Side-chain replacements in an antibody Fv against a Caldilinea BON domain-containing protein

The starting design was an antibody Fv, modelled with loops from both VH and VL resting on a BON domain-containing protein from Caldilinea. All structures and outcomes described here were computed, and none was measured experimentally.

Target: MKIPFIGKSLQNFADDRLQAVARQALAADPMIPDADVFTVESAKGVIQLRGVVHSEAEKRRIETVIANALQTTGLKFERIANELRVVS

Starting design: VH: EVKLVESGGDLVKPGGSLKLSCAASGFTFKDFGMSWVRQTPDKRLEWVATIKRKGGKTYYPDSVKGRFTISRDNAKNTLYLQIDSLKSEDTAIYFCARDIAGFTLDYWGQGTSVTVSS VL: DIVMTQSPATLSVTPGDRVSLSCRASQTLDESVHWYQQKSHESPRLLIKFADQLQSGIPSRFSGSGSGSDFTLSINSVEPEDVGVYYCQNTWDIPVTFGGGTKLEIK

A model of the two together, with the target as the first chain:
Amino acid sequence: MKIPFIGKSLQNFADDRLQAVARQALAADPMIPDADVFTVESAKGVIQLRGVVHSEAEKRRIETVIANALQTTGLKFERIANELRVVS
Amino acid sequence: EVKLVESGGDLVKPGGSLKLSCAASGFTFKDFGMSWVRQTPDKRLEWVATIKRKGGKTYYPDSVKGRFTISRDNAKNTLYLQIDSLKSEDTAIYFCARDIAGFTLDYWGQGTSVTVSS
Amino acid sequence: DIVMTQSPATLSVTPGDRVSLSCRASQTLDESVHWYQQKSHESPRLLIKFADQLQSGIPSRFSGSGSGSDFTLSINSVEPEDVGVYYCQNTWDIPVTFGGGTKLEIK
Repeated sequence: MKIPFIGKSLQNFADDRLQAVARQALAADPMIPDADVFTVESAKGVIQLRGVVHSEAEKRRIETVIANALQTTGLKFERIANELRVVS
Repeated sequence: EVKLVESGGDLVKPGGSLKLSCAASGFTFKDFGMSWVRQTPDKRLEWVATIKRKGGKTYYPDSVKGRFTISRDNAKNTLYLQIDSLKSEDTAIYFCARDIAGFTLDYWGQGTSVTVSS
Repeated sequence: DIVMTQSPATLSVTPGDRVSLSCRASQTLDESVHWYQQKSHESPRLLIKFADQLQSGIPSRFSGSGSGSDFTLSINSVEPEDVGVYYCQNTWDIPVTFGGGTKLEIK
């Protein structure tokens, strides 16, 4: 007879809410014309950003907008993993 | 070839209204944000409205907020600007422009002239 | 609002000259500045995006530089067809604002 292993995480993250807040923040920003062209996913509190941007300023703005929005909510998160690629 | 053609500019009295149109061709209109920028008689450029590609998000400077309404019909490849409560300060040439990223206006129409005079 | 101050207001040059047009912002913008050219009786045309990226189809004699709050448009050998007004544009935050322009003319 197997005793069920009660898995534990050191942190529980509301990944669906983190992802939704991040996506909404990008959609609302006037300088980021179409947030749905970026991949924004959260797993275990890591918000991962993928996609193509045209400058380092754009790359930094996207991360800052998400960080500010998450701080406003008070939701716990681990980090933002900014994997956006700058092309010109 | 990308083409933007504005129309609807006219001579109007203060307090009047106009609706400007911008016909787009040569690109997939629904995939781009669009902006209106005006050039006043002193040649200064002023941004007046932006709309994202799906039409759900719009942005205006305080100088026109509440009086100007940007809209789009993606099925007709047409951008609009409704201009209400016109003031003499609204006298300008109105350009529509395609926005490729972060107010990067890579193609502009030729403009339509609005004159507000009593 | 971010104020974009261009200088000089007018620049008179001889073809072949190297010229620089200045744009200063009232706050730090990183590289969030675009440049446009407007020839007489035409609409503006995008020249430089994000301070230093040459737009497709623009001659290589045009270049941009700067970051923070000081930006420069350079033409390394002016041609007669370059006559017009040059505008810088803030792309950092709304309201999106333009400089007052620098008029380039041939002596």

Residues are numbered sequentially along each chain, without an antibody numbering scheme, and binder residues are marked VH or VL.

VH covered the target stretch from Ala27 to Asp36. In CDR-H2, VH Lys52 hydrogen-bonded to the target backbone, VH Arg53 and Lys54 formed salt bridges with target aspartates, and VH Tyr59 lay against target Pro30. VH Phe103 and VL Ile94 met at target Met31. VL otherwise faced a second patch, where VL Phe50 covered target His54, Ser55 and Glu58, VL Asp30 and Glu31 paired with target Arg60, and the backbone of VL Trp92 hydrogen-bonded to target Arg61.

Trial 1. VL D30F/E31L/F50Y ranked worse than the starting design, which remained the running best. The two CDR-L1 replacements put hydrophobic side chains where carboxylates had paired with target Arg60, and the third added a hydroxyl to the CDR-L2 ring. The variant could not be placed reliably on the target. Loss of the salt bridges was a plausible cause, although it was not isolated.

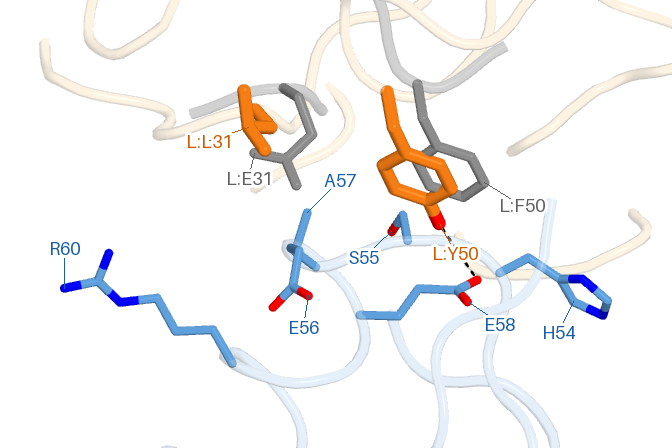
VL F50Y and E31L near target His54, Ala57, Glu58 and Arg60, with old side chains in gray, new ones in orange and target residues in blue. Only one of the repeated predictions is pictured each time, with dashes for its possible hydrogen bonds; a bond that most other predictions lack is treated as absent in the text.

Trial 2. VH Y59R with VL D93Y/V96F ranked far worse. VH Tyr59 had rested on target Pro30 and hydrogen-bonded to the backbone of target Ala28, whereas the two CDR-L3 residues had only grazed the target. No dependable pose emerged. Arginine may have been a poor substitute for a ring against proline, or the two new aromatics may have crowded target Met31.

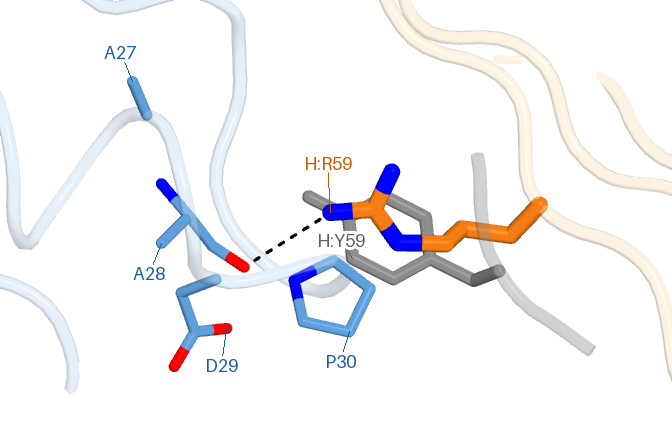
VH Y59R beside target Ala27, Ala28, Asp29 and Pro30.

Trial 3. VH G102F/F103A with VL S32F ranked better and became the running best. The aromatic ring in CDR-H3 effectively moved back one position: VH Phe102 lay on target Pro30 and Met31, where glycine had offered little, while VH Ala103 kept no lasting contact. VL Phe32 covered target Ala57, Glu58 and Arg61, on a helix that serine had scarcely reached. VH Lys52 also exchanged some of its backbone partners. Fuller burial of both patches probably helped, but the credit could not be divided among the replacements.

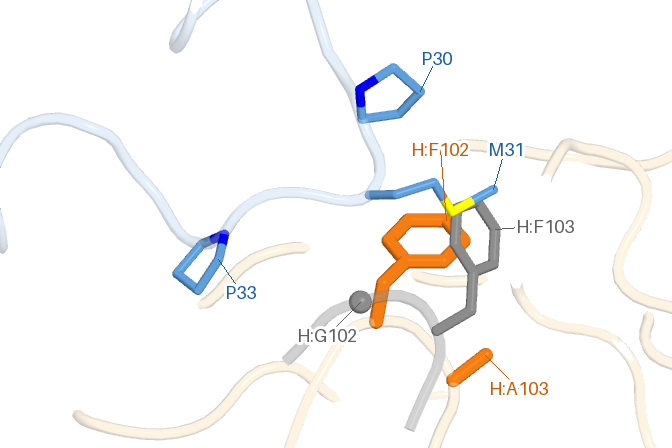
VH G102F and F103A with target Pro30, Met31 and Pro33.

Trial 4. Combining VH Y59F/F102L with VL K49R gave a design that ranked worse than the new running best. VH Phe59 still covered target Pro30, and VL Arg49, in the framework, reached the backbone of target His54. VH Leu102 left target Pro30, contacting target Met31, Ala57, Glu58 and Arg61 and forming a backbone hydrogen bond with that methionine. VH Lys52 lost its hold on the proline as well, so the added contacts may not have repaid the reduced cover there.

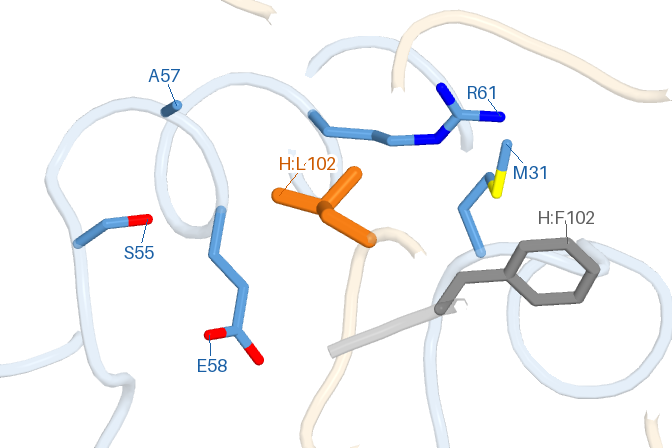
VH F102L near target Met31, Ala57, Glu58 and Arg61, with the old binder laid onto the new pose.

Trial 5. VH F102W with VL Q53L ranked about the same and was not carried forward. The indole gave up target Pro30 but reached target Met31, Ile32, Glu58, Arg61 and Ile62, with a hydrogen bond to the glutamate. VL Leu53 settled against target Ser55. Elsewhere, VL Ile94 lost target Met31 and VH Ile100 lost its backbone hydrogen bond to target His54. A larger aromatic thus appeared to fit, with gains and losses perhaps cancelling.

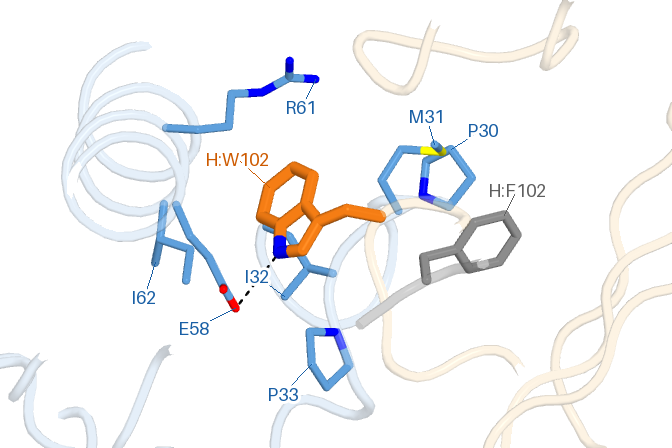
VH F102W among target Pro30, Met31, Ile32, Glu58, Arg61 and Ile62.

Trial 6. With VH Y59R/A101Q and VL F32Y, the design ranked far worse. These replacements removed the ring of VH Tyr59 from target Pro30, lengthened a small residue near target Glu58 and added a hydroxyl against the target helix. The resulting pose was too uncertain to interpret. VH Y59R had now appeared in two large setbacks, which made it suspect without establishing it as the cause.

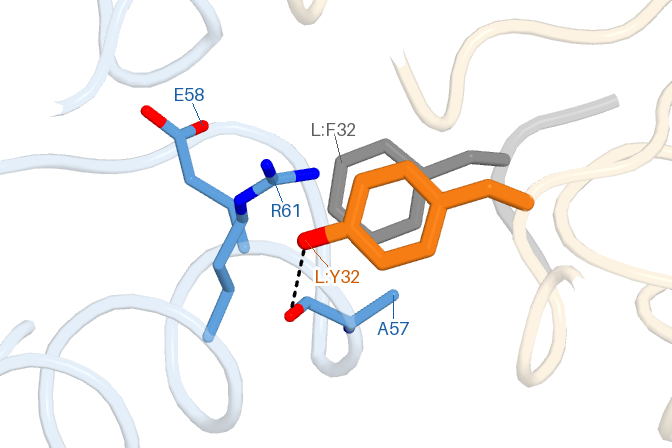
VL F32Y facing target Ala57, Glu58 and Arg61.

Trial 7. The single replacement VL F32N ranked worse. Whereas phenylalanine had spanned target Ala57, Glu58 and Arg61, asparagine only brushed the alanine, and VL Phe50 also lost contact with target Glu58. The alanine methyl group and the aliphatic stems of the two charged residues offer a surface for a broad ring, which a short polar amide presumably could not cover.

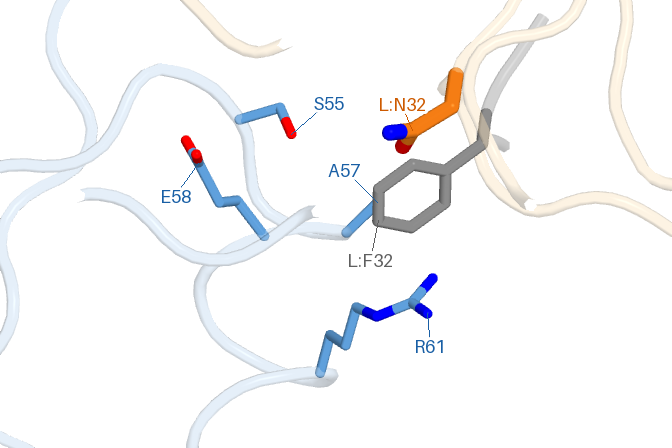
VL F32N with target Ser55, Ala57, Glu58 and Arg61.

Trial 8. On its own, VH F102L ranked far worse. The ring lying on target Pro30 and Met31 was removed, and no reliable placement was obtained. Since tryptophan had been tolerated in trial 5, the position seemed to need a flat aromatic face more than hydrophobicity alone. The same leucine had accompanied a smaller drop in trial 4, where the other replacements may have partly compensated.

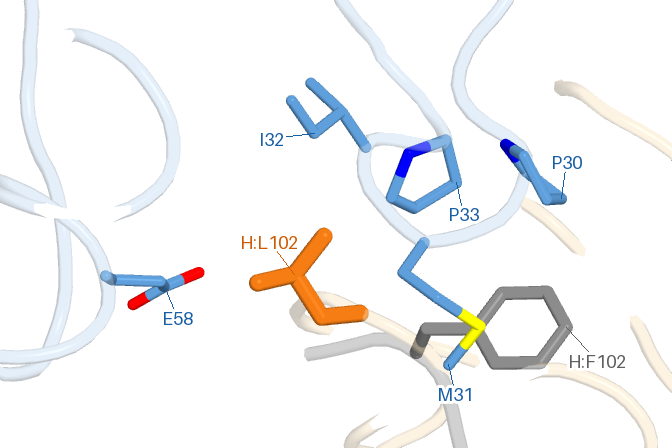
VH F102L beside target Pro30, Met31, Ile32, Pro33 and Glu58.

Trial 9. VL E31Y/T91D ranked far worse than the running best. VL Glu31 had formed a salt bridge with target Arg60, and VL Thr91 had sat just within reach of target Met31 and Arg61. The new contacts could not be determined. Either breaking the charge pair or partly burying a carboxylate near methionine could have been costly.

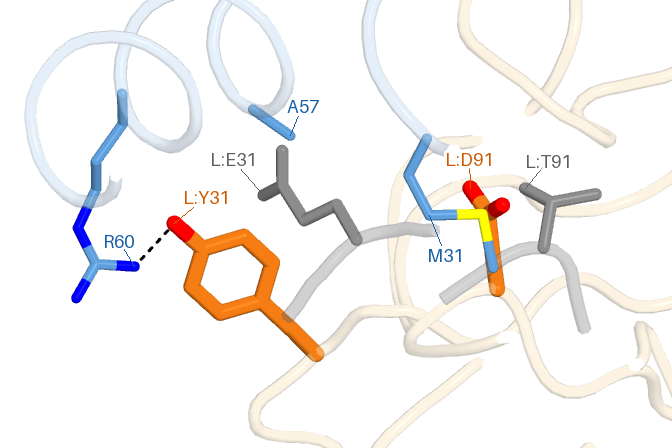
VL E31Y and T91D with target Met31, Ala57 and Arg60.

Trial 10. The variant carrying VH K52Y/A101F and VL Q53K ranked far worse. VH Lys52 had hydrogen-bonded to the backbone of target Pro30 and Ile32, while the other two positions had made only marginal contact. A flexible lysine can present its amino group to several carbonyls at once, which tyrosine cannot imitate. That loss, or added bulk near target Glu58, may have been responsible, but there was no trustworthy pose to examine.

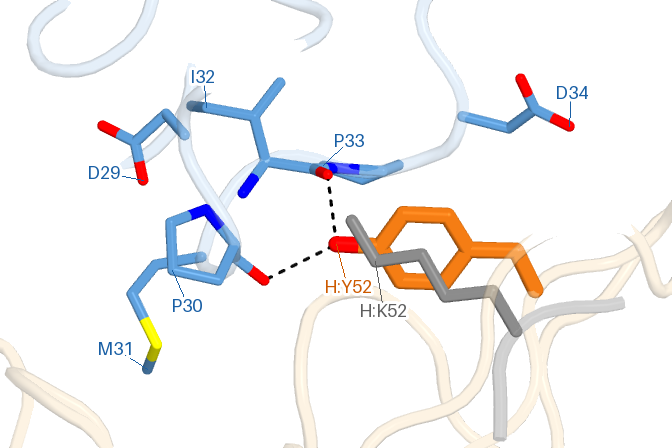
VH K52Y against the target loop from Asp29 to Asp34.

Trial 11. VL D30I/F32I ranked far worse. One isoleucine removed a carboxylate paired with target Arg60, and the other put a branched side chain in place of the ring over target Ala57, Glu58 and Arg61. The variant's position on the target was unresolved. Trial 7 suggested that losing the ring contributed, although the missing charge could also have mattered.

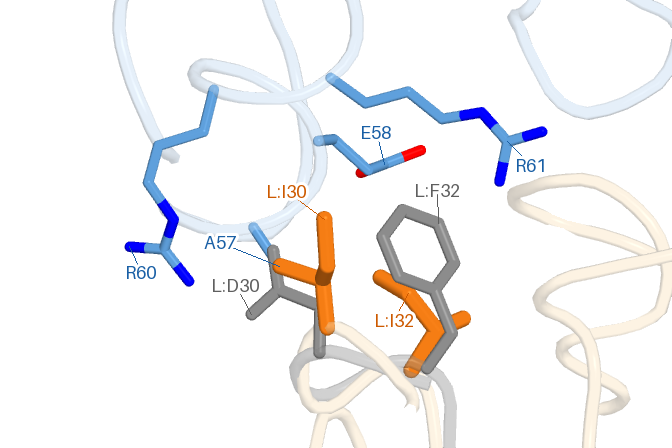
VL F32I and D30I near target Ala57, Glu58, Arg60 and Arg61, with the variant laid onto the earlier design's pose.

Trial 12. After VL D30E/F50Y, the design ranked worse. VL Glu30 retained the negative charge but lost the salt bridge to target Arg60, suggesting that side-chain length mattered. VL Tyr50 rested only on target Ser55, where phenylalanine had also covered target His54 and Glu58. VH Lys52 additionally lost contact with target Pro30. Both replacements were conservative, yet each position shed contacts, and either could have explained the drop.

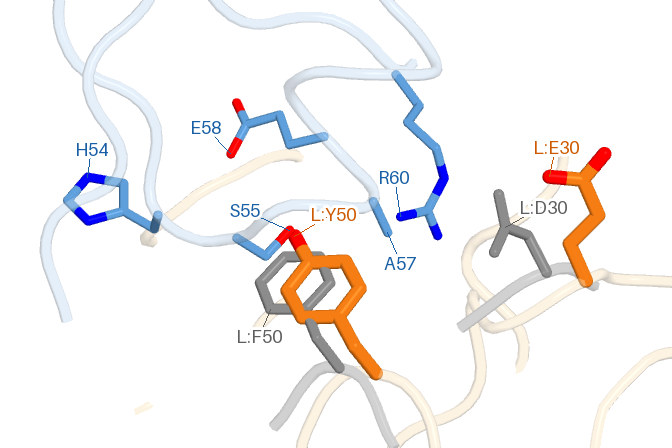
VL F50Y and D30E with target His54, Ser55, Glu58 and Arg60.

Trial 13. VH I100L with VL W92Y left the ranking essentially unchanged, and the running best was retained. VH Leu100 lacked the backbone hydrogen bond that isoleucine had made to target His54. VL Tyr92 no longer lay against target Arg61 but preserved the backbone hydrogen bond to it. That bond does not require a particular side chain, which may explain the tolerance.

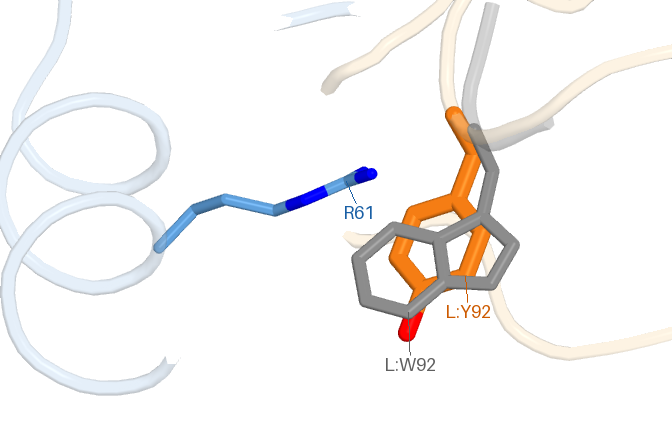
VL W92Y next to target Arg61.

Trial 14. VL F32E, made alone, ranked far worse. It removed the ring from the target helix and introduced a negative charge close to target Glu58 and to VL Asp30 and Glu31. No pose could be assigned with confidence. Repulsion and the cost of burying a carboxylate could explain why glutamate fared worse than neutral asparagine had.

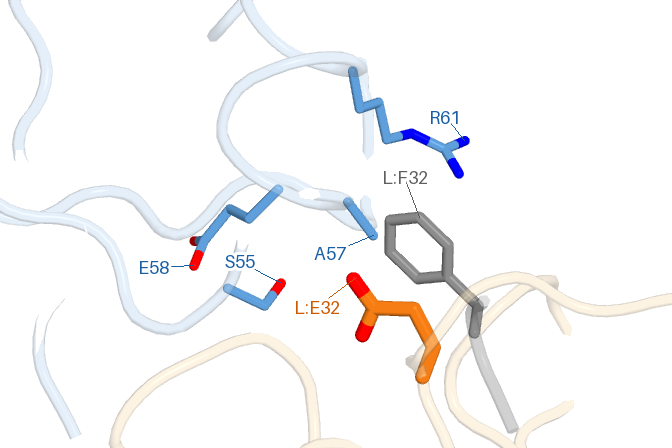
VL F32E facing target Ser55, Ala57, Glu58 and Arg61.

Trial 15. VL D93K ranked better and was added to the running best. Both aspartate and lysine made only glancing contact with target Met31 from this CDR-L3 position, so the contacts did not explain the gain. A longer-range electrostatic effect or a change in loop preference was possible.

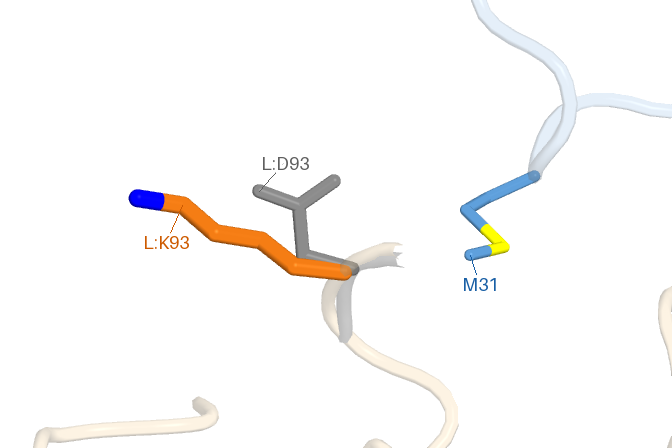
VL D93K near target Met31.

Trial 16. VH I100L/A101S ranked better than the running best, and both replacements were kept. In the preceding model VH Ile100 lay against target His54, and leucine did likewise. VH Ser101 formed a hydrogen bond to target Glu58, which alanine had only grazed, while VL Gln53 lost its packing against target Ser55. A small hydroxyl donor suits a nearby carboxylate, and VH I100L had been part of a neutral result in trial 13. Serine was therefore the likelier contributor, though it was never tested alone.

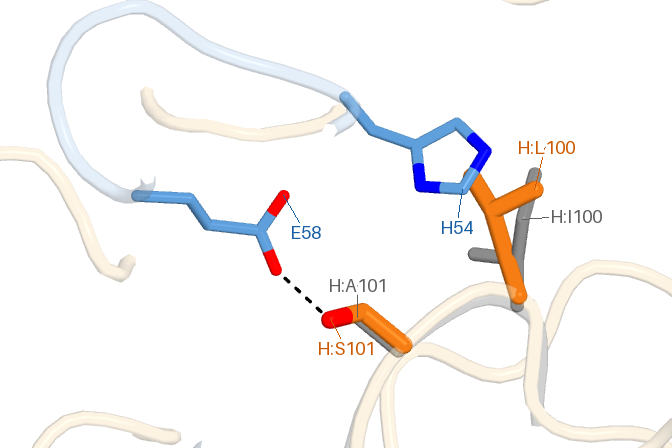
VH I100L and A101S with target His54 and Glu58.

The design from trial 16 was the best overall. It carried VH I100L/A101S/G102F/F103A and VL S32F/D93K, accumulated in trials 3, 15 and 16. It ranked far better than the starting design, and its interface was predicted with moderate confidence.

Final design: VH: EVKLVESGGDLVKPGGSLKLSCAASGFTFKDFGMSWVRQTPDKRLEWVATIKRKGGKTYYPDSVKGRFTISRDNAKNTLYLQIDSLKSEDTAIYFCARDLSFATLDYWGQGTSVTVSS VL: DIVMTQSPATLSVTPGDRVSLSCRASQTLDEFVHWYQQKSHESPRLLIKFADQLQSGIPSRFSGSGSGSDFTLSINSVEPEDVGVYYCQNTWKIPVTFGGGTKLEIK

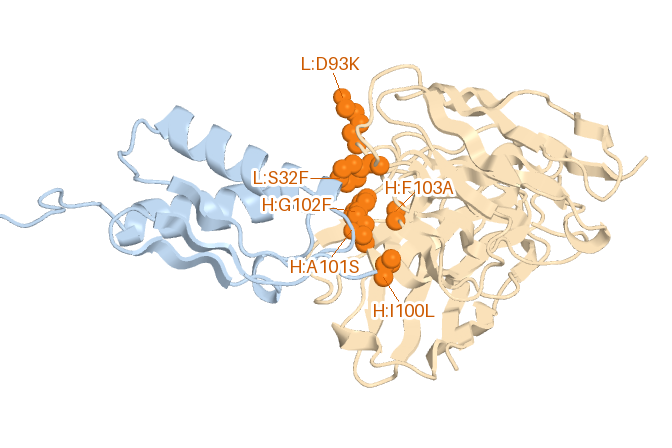
The whole final complex, with the target in pale blue, the binder in pale orange and side chains that differ from the start as orange spheres.

Against this target, the predictions favored an aromatic ring on each of two patches: VH Phe102 on target Pro30 and Met31, and VL Phe32 on target Ala57, Glu58 and Arg61. Single replacements supported both choices, as well as lysine over aspartate at VL 93. The evidence elsewhere came from contacts and combined replacements. Around the first patch, the favored arrangement had VH Tyr59 and VL Ile94 adding nonpolar cover, VH Lys52 and Lys57 bonding to the target backbone, and basic VH Arg53 and Lys54 pairing with target Asp36. Around the second, it had acidic VL Asp30 and Glu31 at target Arg60, hydrophobic VL Phe50 and VH Leu100 at target His54, and a small hydrogen-bond donor at VH 101 for target Glu58.

The predictions most clearly disfavored leucine at VH 102 and asparagine or glutamate at VL 32. With less certainty, they argued against removing the CDR-L1 carboxylates, placing arginine at VH 59, adding bulk at VH 101, or introducing tyrosine at VH 52 or VL 50.